The binder, a nanobody, covered a largely hydrophobic helix on a head-tail adaptor protein from Rhodobacterales, together with neighbouring strands and loops rich in charged side chains.

Target sequence: MNAFATAMNMIFTDPNMAMDAIWFTGGTGPGVAIRVIRKSSDEITPFGAGRIQSETTQIDARVADMPTPASGDQIRIGQEDFILQGDPKLDRERLIWTLNTRTP

Starting nanobody: QVQLVESGGGLVQAGGSLRLSCTASGRTSSLFLMAWFRQAPGKEREFLATVVLRVGRTYYMDSVKGRFTISRDKGKNTVYLQMDSLKPEDTAVYYCTAYSEDYGYGSYWGQGTQVTVSS

Predicted complex (target, then binder):
């Protein structure tokens, strides 16, 4: 087990840090229940034209929960859907995916 | 790069207290958490406690909960481990660690500081 795996598991199970989600490979099937941290990595710039930038959300997920994420997969958080776009980014410890997403 | 320097280790009698410090320097803006681990001779490294730096939330292993407290000085990129009610089984090398979420970064480890608890 990676040295940080326990720490990450505590963080991802804390409802104040992470939330329930469902991962759908290719956007179909019954999905897999996972825990995610929802982040906003792309801040809209203060200039008003920034509101024309695409709505993007960065989502962190544990590799143990989501071993094979791919562009086009879907994550549902509550009633919101997010589509993975681009290649998922794996951290150097191979514990966490950072996922760039868009709304459908 | 991030460098971590621990201090505050030493010899203490059972029931005593020590406070460990760890200062992070370098590219610290992307650090997600800082944590304390320890390793006793012949044992695997053991996670003890962590603080998530952006929000200040703390997490503890049951083995140290109530005796050890992790805290931080946000302005100095420093975390502390206050260790109270020390026992001989707490004898170990204590490591400060940090985890970055930036692409190309991973975990960082200090060189460790020895804590020895005598009976």
């Amino acid at each position: 087990m990676n040295a940080f795996a326990t720490a990450m598991n505590m963080i991802f199970t804390d409802p104040n840090m992470a939330m329930d989600a469902i991962w759908f490979t290719g956007g179909t099937g019954p999905g897999v229940a996972i825990r995610v941290i929802r982040k906003s990595s792309d801040e809209i710039t203060p200039f008003g034209a920034g509101r024309i930038q695409s709505e993007t959300t960065q989502i962190d997920a544990r590799v143990a929960d989501m071993p094979t994420p791919a562009s086009g997969d879907q994550i549902r958080i509550g009633q919101e859907d997010f589509i993975l776009q681009g290649d998922p980014k794996l951290d150097r410890e191979r514990l966490i995916w950072t996922l760039n997403t868009r709304t459908p | 790069q991030v460098q971590l320097v621990e201090s505050g280790g030493g010899l203490v009698q059972a029931g005593g207290s020590l406070r460990l410090s760890c200062t992070a320097s370098g590219r610290t803006s992307s650090l997600f958490l800082m944590a304390w681990f320890r390793q006793a001779p012949g044992k695997e490294r053991e996670f003890l406690a962590t603080v998530v730096l952006r929000v200040g939330r703390t997490y503890y292993m049951d083995s140290v909960k109530g005796r050890f407290t992790i805290s931080r000085d946000k302005g100095k990129n420093t975390v502390y481990l206050q260790m109270d009610s020390l026992k001989p089984e707490d004898t170990a090398v204590y490591y400060c660690t940090a985890y970055s979420e930036d692409y190309g970064y991973g975990s960082y480890w200090g060189q460790g500081t020895q804590v020895t608890v005598s009976s």

Numbering runs sequentially along each chain, without an antibody scheme. All structures and binding outcomes were computed, and none was measured.

At the start, the binder's framework, CDR1 and CDR2 lay along the target helix, from F4 to I11, while CDR3 reached target K39, D91 and E93. Each round mutated the baseline, the best binder so far.

## Round 1: positions 33 and 104

The mutations were L to R at position 33, which packed on target F4 and M8, and G to S at position 104, which grazed R92. Predicted affinity fell sharply. The pose shifted, R33 only brushed target M17 and I37, and binder F32 left the helix. A charge probably suited this hydrophobic patch poorly.

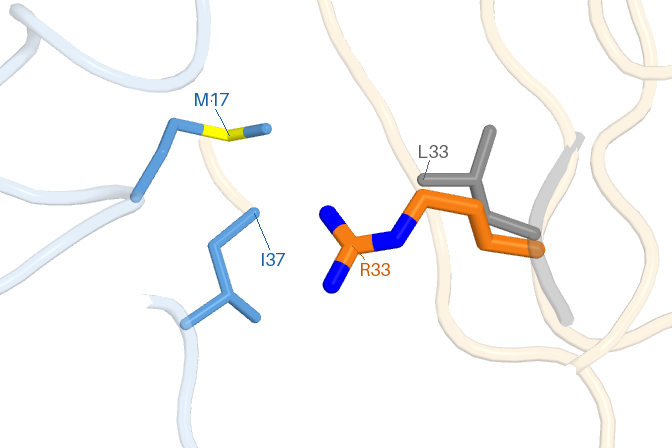
R at position 33 near target M17 and I37, with the old binder overlaid on the new pose (old side chain gray, new orange, target blue). Only one of the repeated predictions is pictured each time, with dashes for its possible hydrogen bonds; only those that persist from model to model count as bonds in the text.

## Round 2: positions 97 and 105

T to F at position 97, which packed on target F4, accompanied Y to E at position 105, which skimmed R92. The pair was computed to be highly unfavorable. No reliable pose emerged, so crowding around F4 remained only a conjecture.

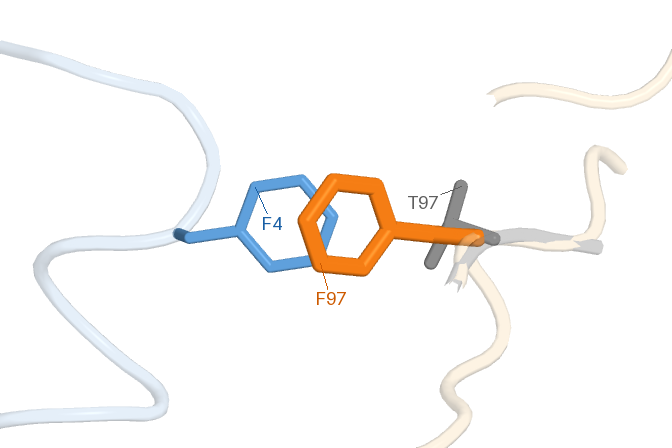
T to F at position 97 beside target F4, overlaid on the earlier pose.

## Round 3: positions 101 and 104

E to Q at position 101 was paired with G to R at position 104. E101 had formed a salt bridge with target K39 but sat near the acidic D60; G104 had grazed R92. Next to the baseline, the variant was predicted to bind better, and it was carried forward. Q101 hydrogen-bonded to both K39 and D60, and the R104 backbone to R92. A neutral amide plausibly relieved repulsion while serving both partners.

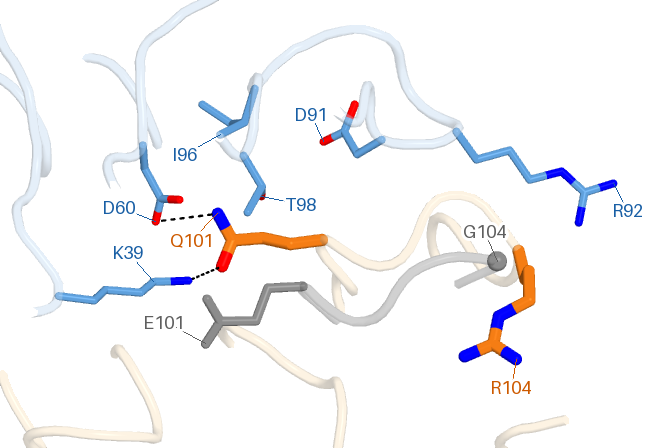
Q101 and R104 with target K39, D60 and R92.

## Round 4: positions 53, 99 and 100

Y to R at position 99 replaced a ring that touched target F4, M8, E93 and L95 and hydrogen-bonded to D91. L to W at position 53 and S to V at position 100 altered residues without steady contacts. With these applied, modelled binding was enhanced, and all three joined the baseline. R99 stayed on F4 and formed salt bridges with D91 and E93, suggesting useful charge pairing. Binder Y103 also reached target M8, D60 and R92, although Q101 released K39.

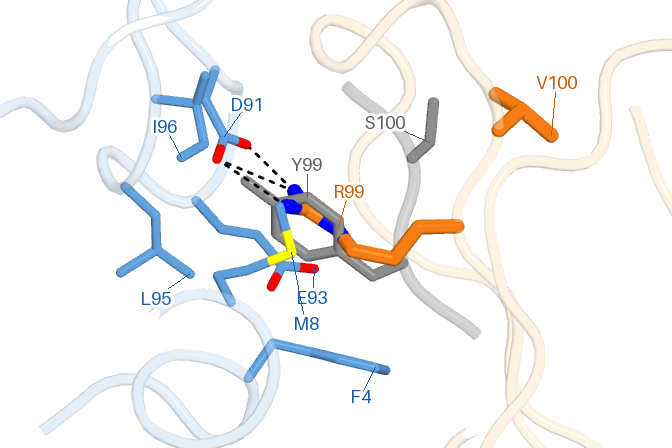
R99 and V100 with target F4, D91 and E93.

## Round 5: positions 32, 52 and 97

The mutations were F to Y at position 32, V to I at position 52 and T to V at position 97. The old residues packed, respectively, on target M8 and I11, on I11 and M17, and on F4. The set made predicted binding much weaker. I52 and V97 kept their partners, but Y32 lost its close packing, perhaps because its hydroxyl was awkward to bury.

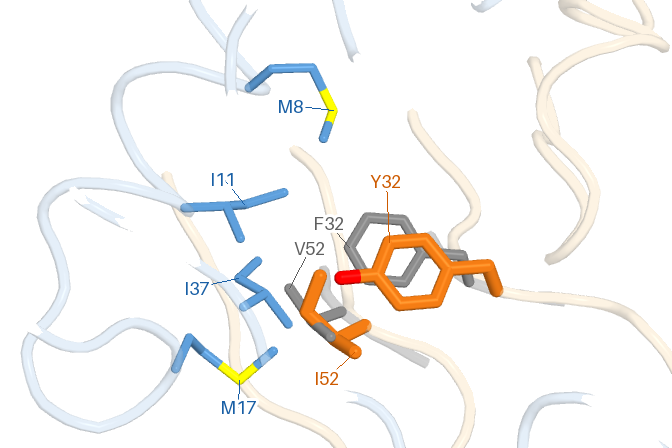
Y32 and I52 with target M8, I11, M17 and I37.

## Round 6: positions 33 and 59

L to F at position 33, then resting on target F4, came with Y to V at position 59, which covered M10, I11 and D14 and hydrogen-bonded to D14. Computed affinity dropped steeply. F33 reached M8 and I11, but binder F32 lost both, and V59 lost I11 and the hydrogen bond. The added ring may merely have displaced its neighbour.

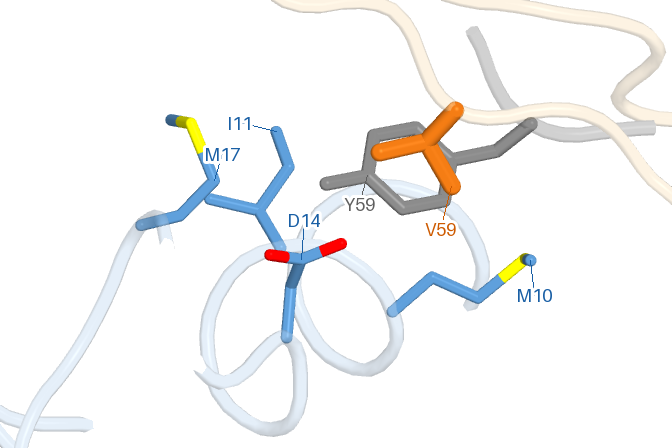
Y to V at position 59 with target M10, I11 and D14.

## Round 7: positions 102 and 106

D to E at position 102, which had no steady partner, accompanied G to E at position 106, which skimmed target R92 and E93. The prediction was favorable, and both entered the baseline. E102 only brushed target Q58, whereas E106 formed a salt bridge with R92, the likelier benefit. Binder Y103 withdrew from target M8 and D60, and Y105 now lay there.

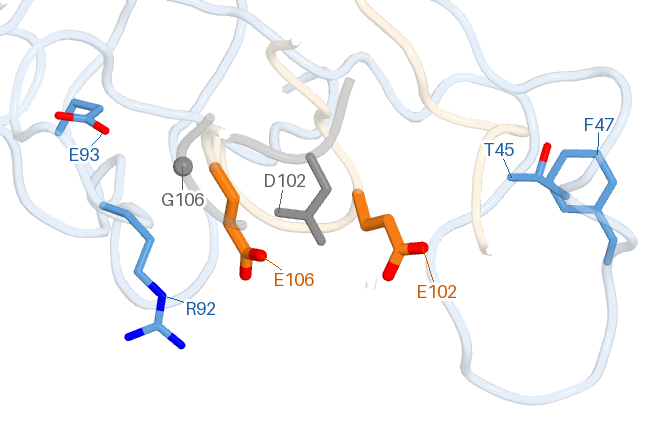
E102 and E106 with target residues including R92 and E93.

## Round 8: positions 99 and 104

R to D at position 99 was combined with R to S at position 104. R99 had packed on target F4 and M8 and paired with D91; R104 had lain along K89, L90 and R92. The variant was expected to bind far worse than the baseline. D99 kept only F4, and S104 only K89. Losing the salt bridge and the long side chains probably mattered.

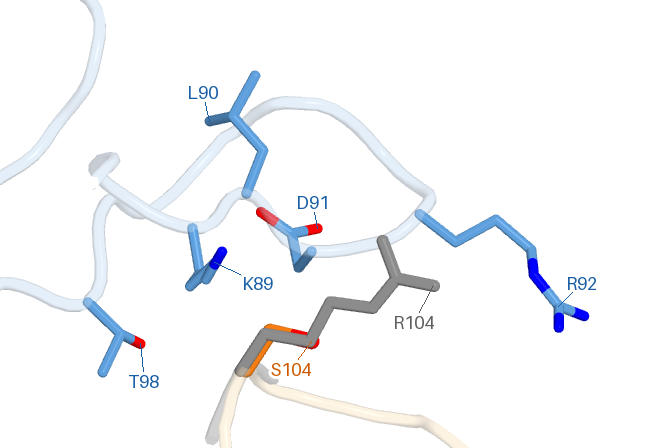
R to S at position 104 with target K89, L90 and R92.

## Round 9: positions 52, 97 and 105

The mutations were V to M at position 52, T to R at position 97 and Y to W at position 105. V52 had touched target I11 and M17, T97 had touched F4, and Y105 had nestled among M8, D60, D91 and I96. Modelled binding was greatly reduced. No dependable pose was found, possibly because the larger residues lacked room.

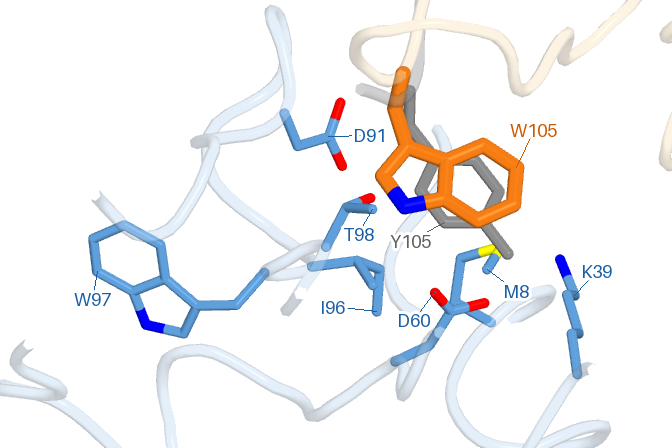
Y to W at position 105 near target M8, D60 and I96, overlaid on the earlier pose.

## Round 10: positions 59 and 105

Y to L at position 59 and Y to H at position 105 replaced tyrosines hydrogen-bonded to target D14 and D60, respectively. The pair made predicted binding weaker. L59 held M10 and I11 but lost D14. H105 kept the D60 bond but lost M8 and the backbone hydrogen bond with R92, so its smaller ring may have filled the site less well.

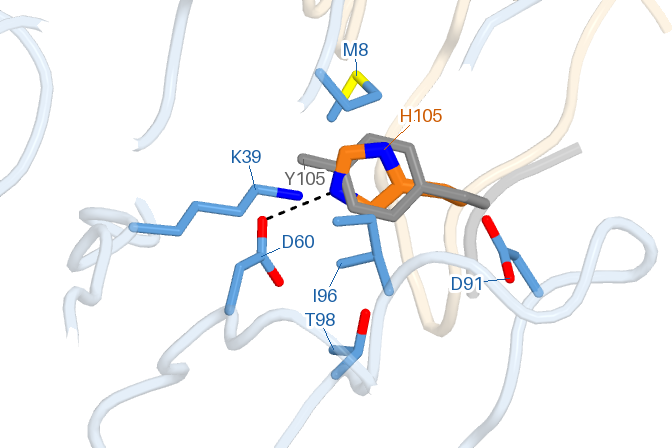
Y to H at position 105 with target M8, D60, D91 and I96.

## Round 11: positions 33 and 59

L to F at position 33 and Y to V at position 59 were tried on the newer baseline, where L33 grazed target M8 and I11 and Y59 still covered M10, I11 and D14. Computed affinity again fell sharply. F33 packed on the helix with no reported loss at binder F32, while V59 retained only M10. This cast more suspicion on the short valine.

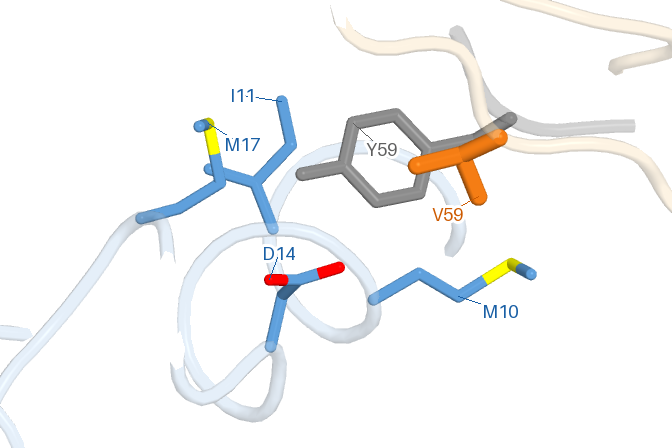
Y to V at position 59 with target M10, I11 and D14.

## Round 12: positions 99 and 104

R to Y at position 99 and R to G at position 104 restored the starting residues, removing arginines that engaged target D91 and K89 to R92, respectively. The reversion was predicted to be strongly unfavorable. Y99 offered D91 a hydrogen bond instead of a salt bridge, G104 made only glancing contacts, and binder Y105 lost its backbone bond with target R92. The arginines may have helped position the loop.

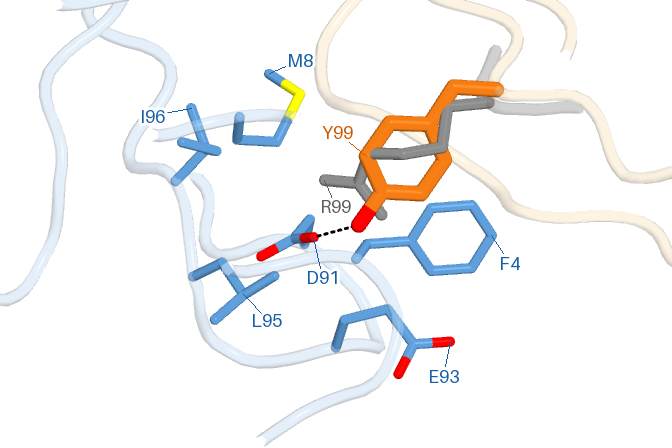
R to Y at position 99 with target F4, M8, D91 and E93.

## Round 13: positions 59 and 107

Y to F at position 59 removed the hydroxyl bonded to target D14. S to P at position 107 replaced a residue that touched target F4 and hydrogen-bonded to E93. Against the baseline, modelled binding was far worse. Without a trustworthy pose the cause stayed open, though proline could have distorted CDR3.

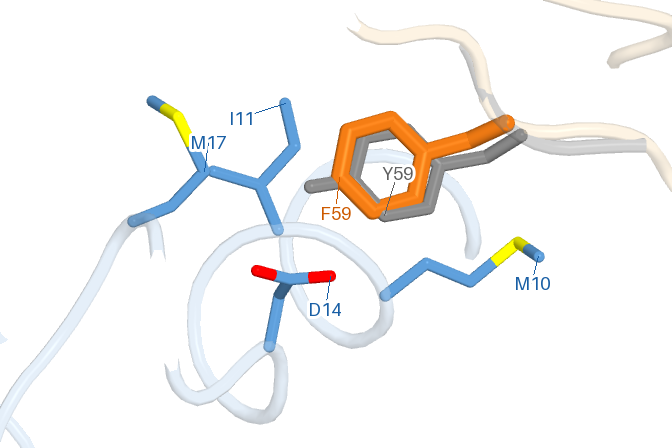
Y to F at position 59 with target M10, I11 and D14.

## Round 14: positions 50 and 107

T to S at position 50, which brushed target A7, accompanied S to L at position 107, the partner of target F4 and E93. With both applied, expected binding was much reduced. S50 made no steady contact. L107 still packed but could not hydrogen-bond to E93, and binder T97 left F4, suggesting that a small polar residue fitted better.

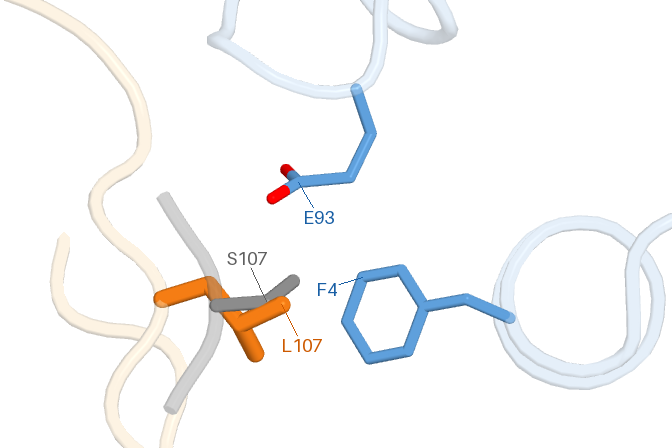
S to L at position 107 with target F4 and E93.

## Round 15: positions 50 and 52

T to V at position 50, beside target A7, came with V to Q at position 52, which packed on I11 and M17. These made predicted binding far weaker. V50 had no steady partner and Q52 lost I11, plausibly because an amide suited that nonpolar surface poorly.

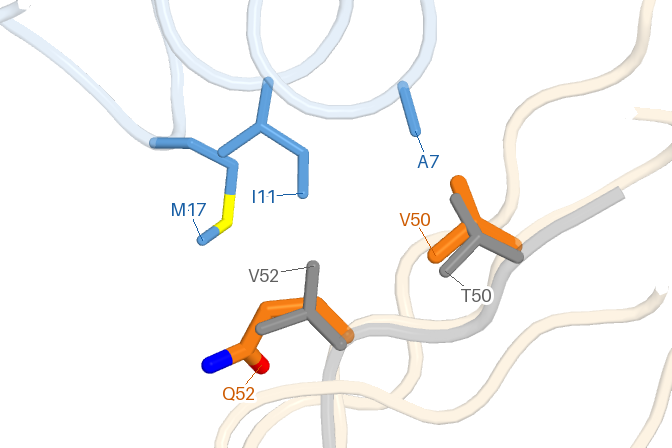
V50 and Q52 with target A7, I11 and M17.

## Round 16: positions 99 and 104

R to M at position 99, the partner of target D91, was paired with R to D at position 104, which lay along K89, L90 and R92. Computed affinity declined steeply. M99 kept only F4, and D104 made only faint contacts. Although R104 had sat near the like-charged R92, its long side chain may have been worth that cost.

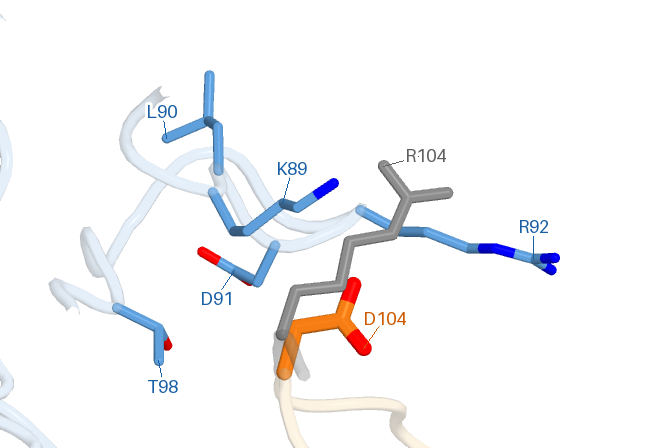
R to D at position 104 with target K89, L90, D91 and R92.

## Round 17: positions 59, 103 and 105

The mutations were Y to L at position 59, Y to I at position 103 and Y to F at position 105. Y59 had bonded to target D14, Y103 had grazed K89 and T98, and Y105 had bonded to D60. The predicted effect was about neutral, and the baseline stayed. L59 held M10 and I11, I103 packed on K89, and F105 preserved the ring's packing and the backbone bond with R92. The hydroxyl bonds seemed dispensable, unless other gains offset their loss.

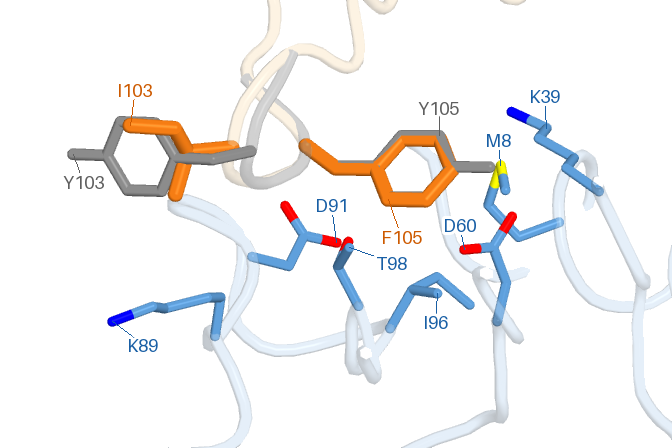
I103 and F105 with target M8, D60, K89 and I96.

## Round 18: positions 59 and 102

Y to E at position 59, which covered target M10, I11 and D14, accompanied E to R at position 102, which brushed Q58. The variant was predicted to bind far worse than the baseline. R102 still only brushed Q58, while E59 lost I11 and brought a negative charge near D14, the likelier problem.

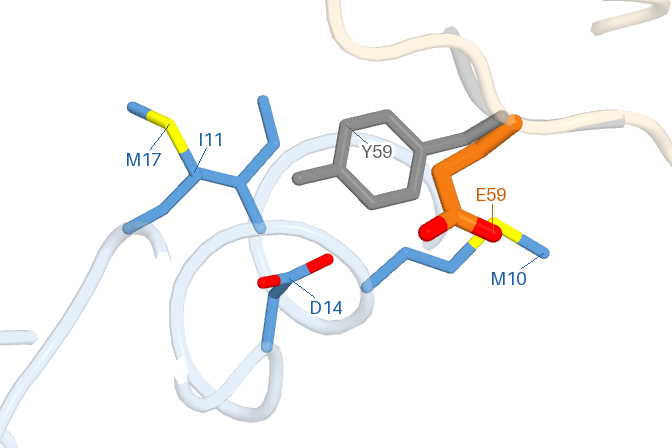
Y to E at position 59 with target M10, I11 and D14.

## What the target favored

The best design came from round 7 and carried the mutations of rounds 3, 4 and 7. It was predicted to bind far better than the starting nanobody, with a confidently modelled interface.

Final nanobody: QVQLVESGGGLVQAGGSLRLSCTASGRTSSLFLMAWFRQAPGKEREFLATVVWRVGRTYYMDSVKGRFTISRDKGKNTVYLQMDSLKPEDTAVYYCTARVQEYRYESYWGQGTQVTVSS

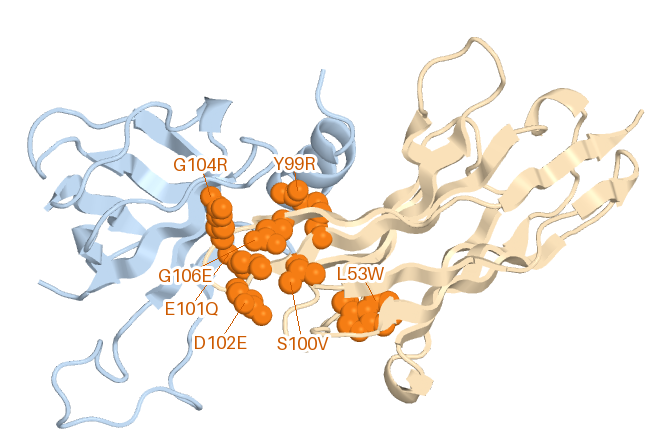
The final complex, with target pale blue, binder pale orange and side chains that differ from the start as orange spheres.

Because mutations came in groups, individual roles remained inferences. Along the target helix, the predictions favored hydrophobic cover from binder F32, F37, F47, V52 and W109, with a compact T97 against target F4. Position 59 appeared to need a side chain that packed on both target M10 and I11, and binder R57 paired with target D14.

In CDR3, they favored R99 opposite target D91, a neutral Q101 between target K39 and D60, a long R104 along target K89 to R92, and E106 opposite target R92. Position 105 suited a tyrosine or phenylalanine ring, and position 107 a small hydrogen-bonding residue facing target E93.

The predictions argued against added charge or polarity at positions 32, 33 and 52, bulk at 97, valine or an acid at 59, and replacing the arginines at 99 and 104 together.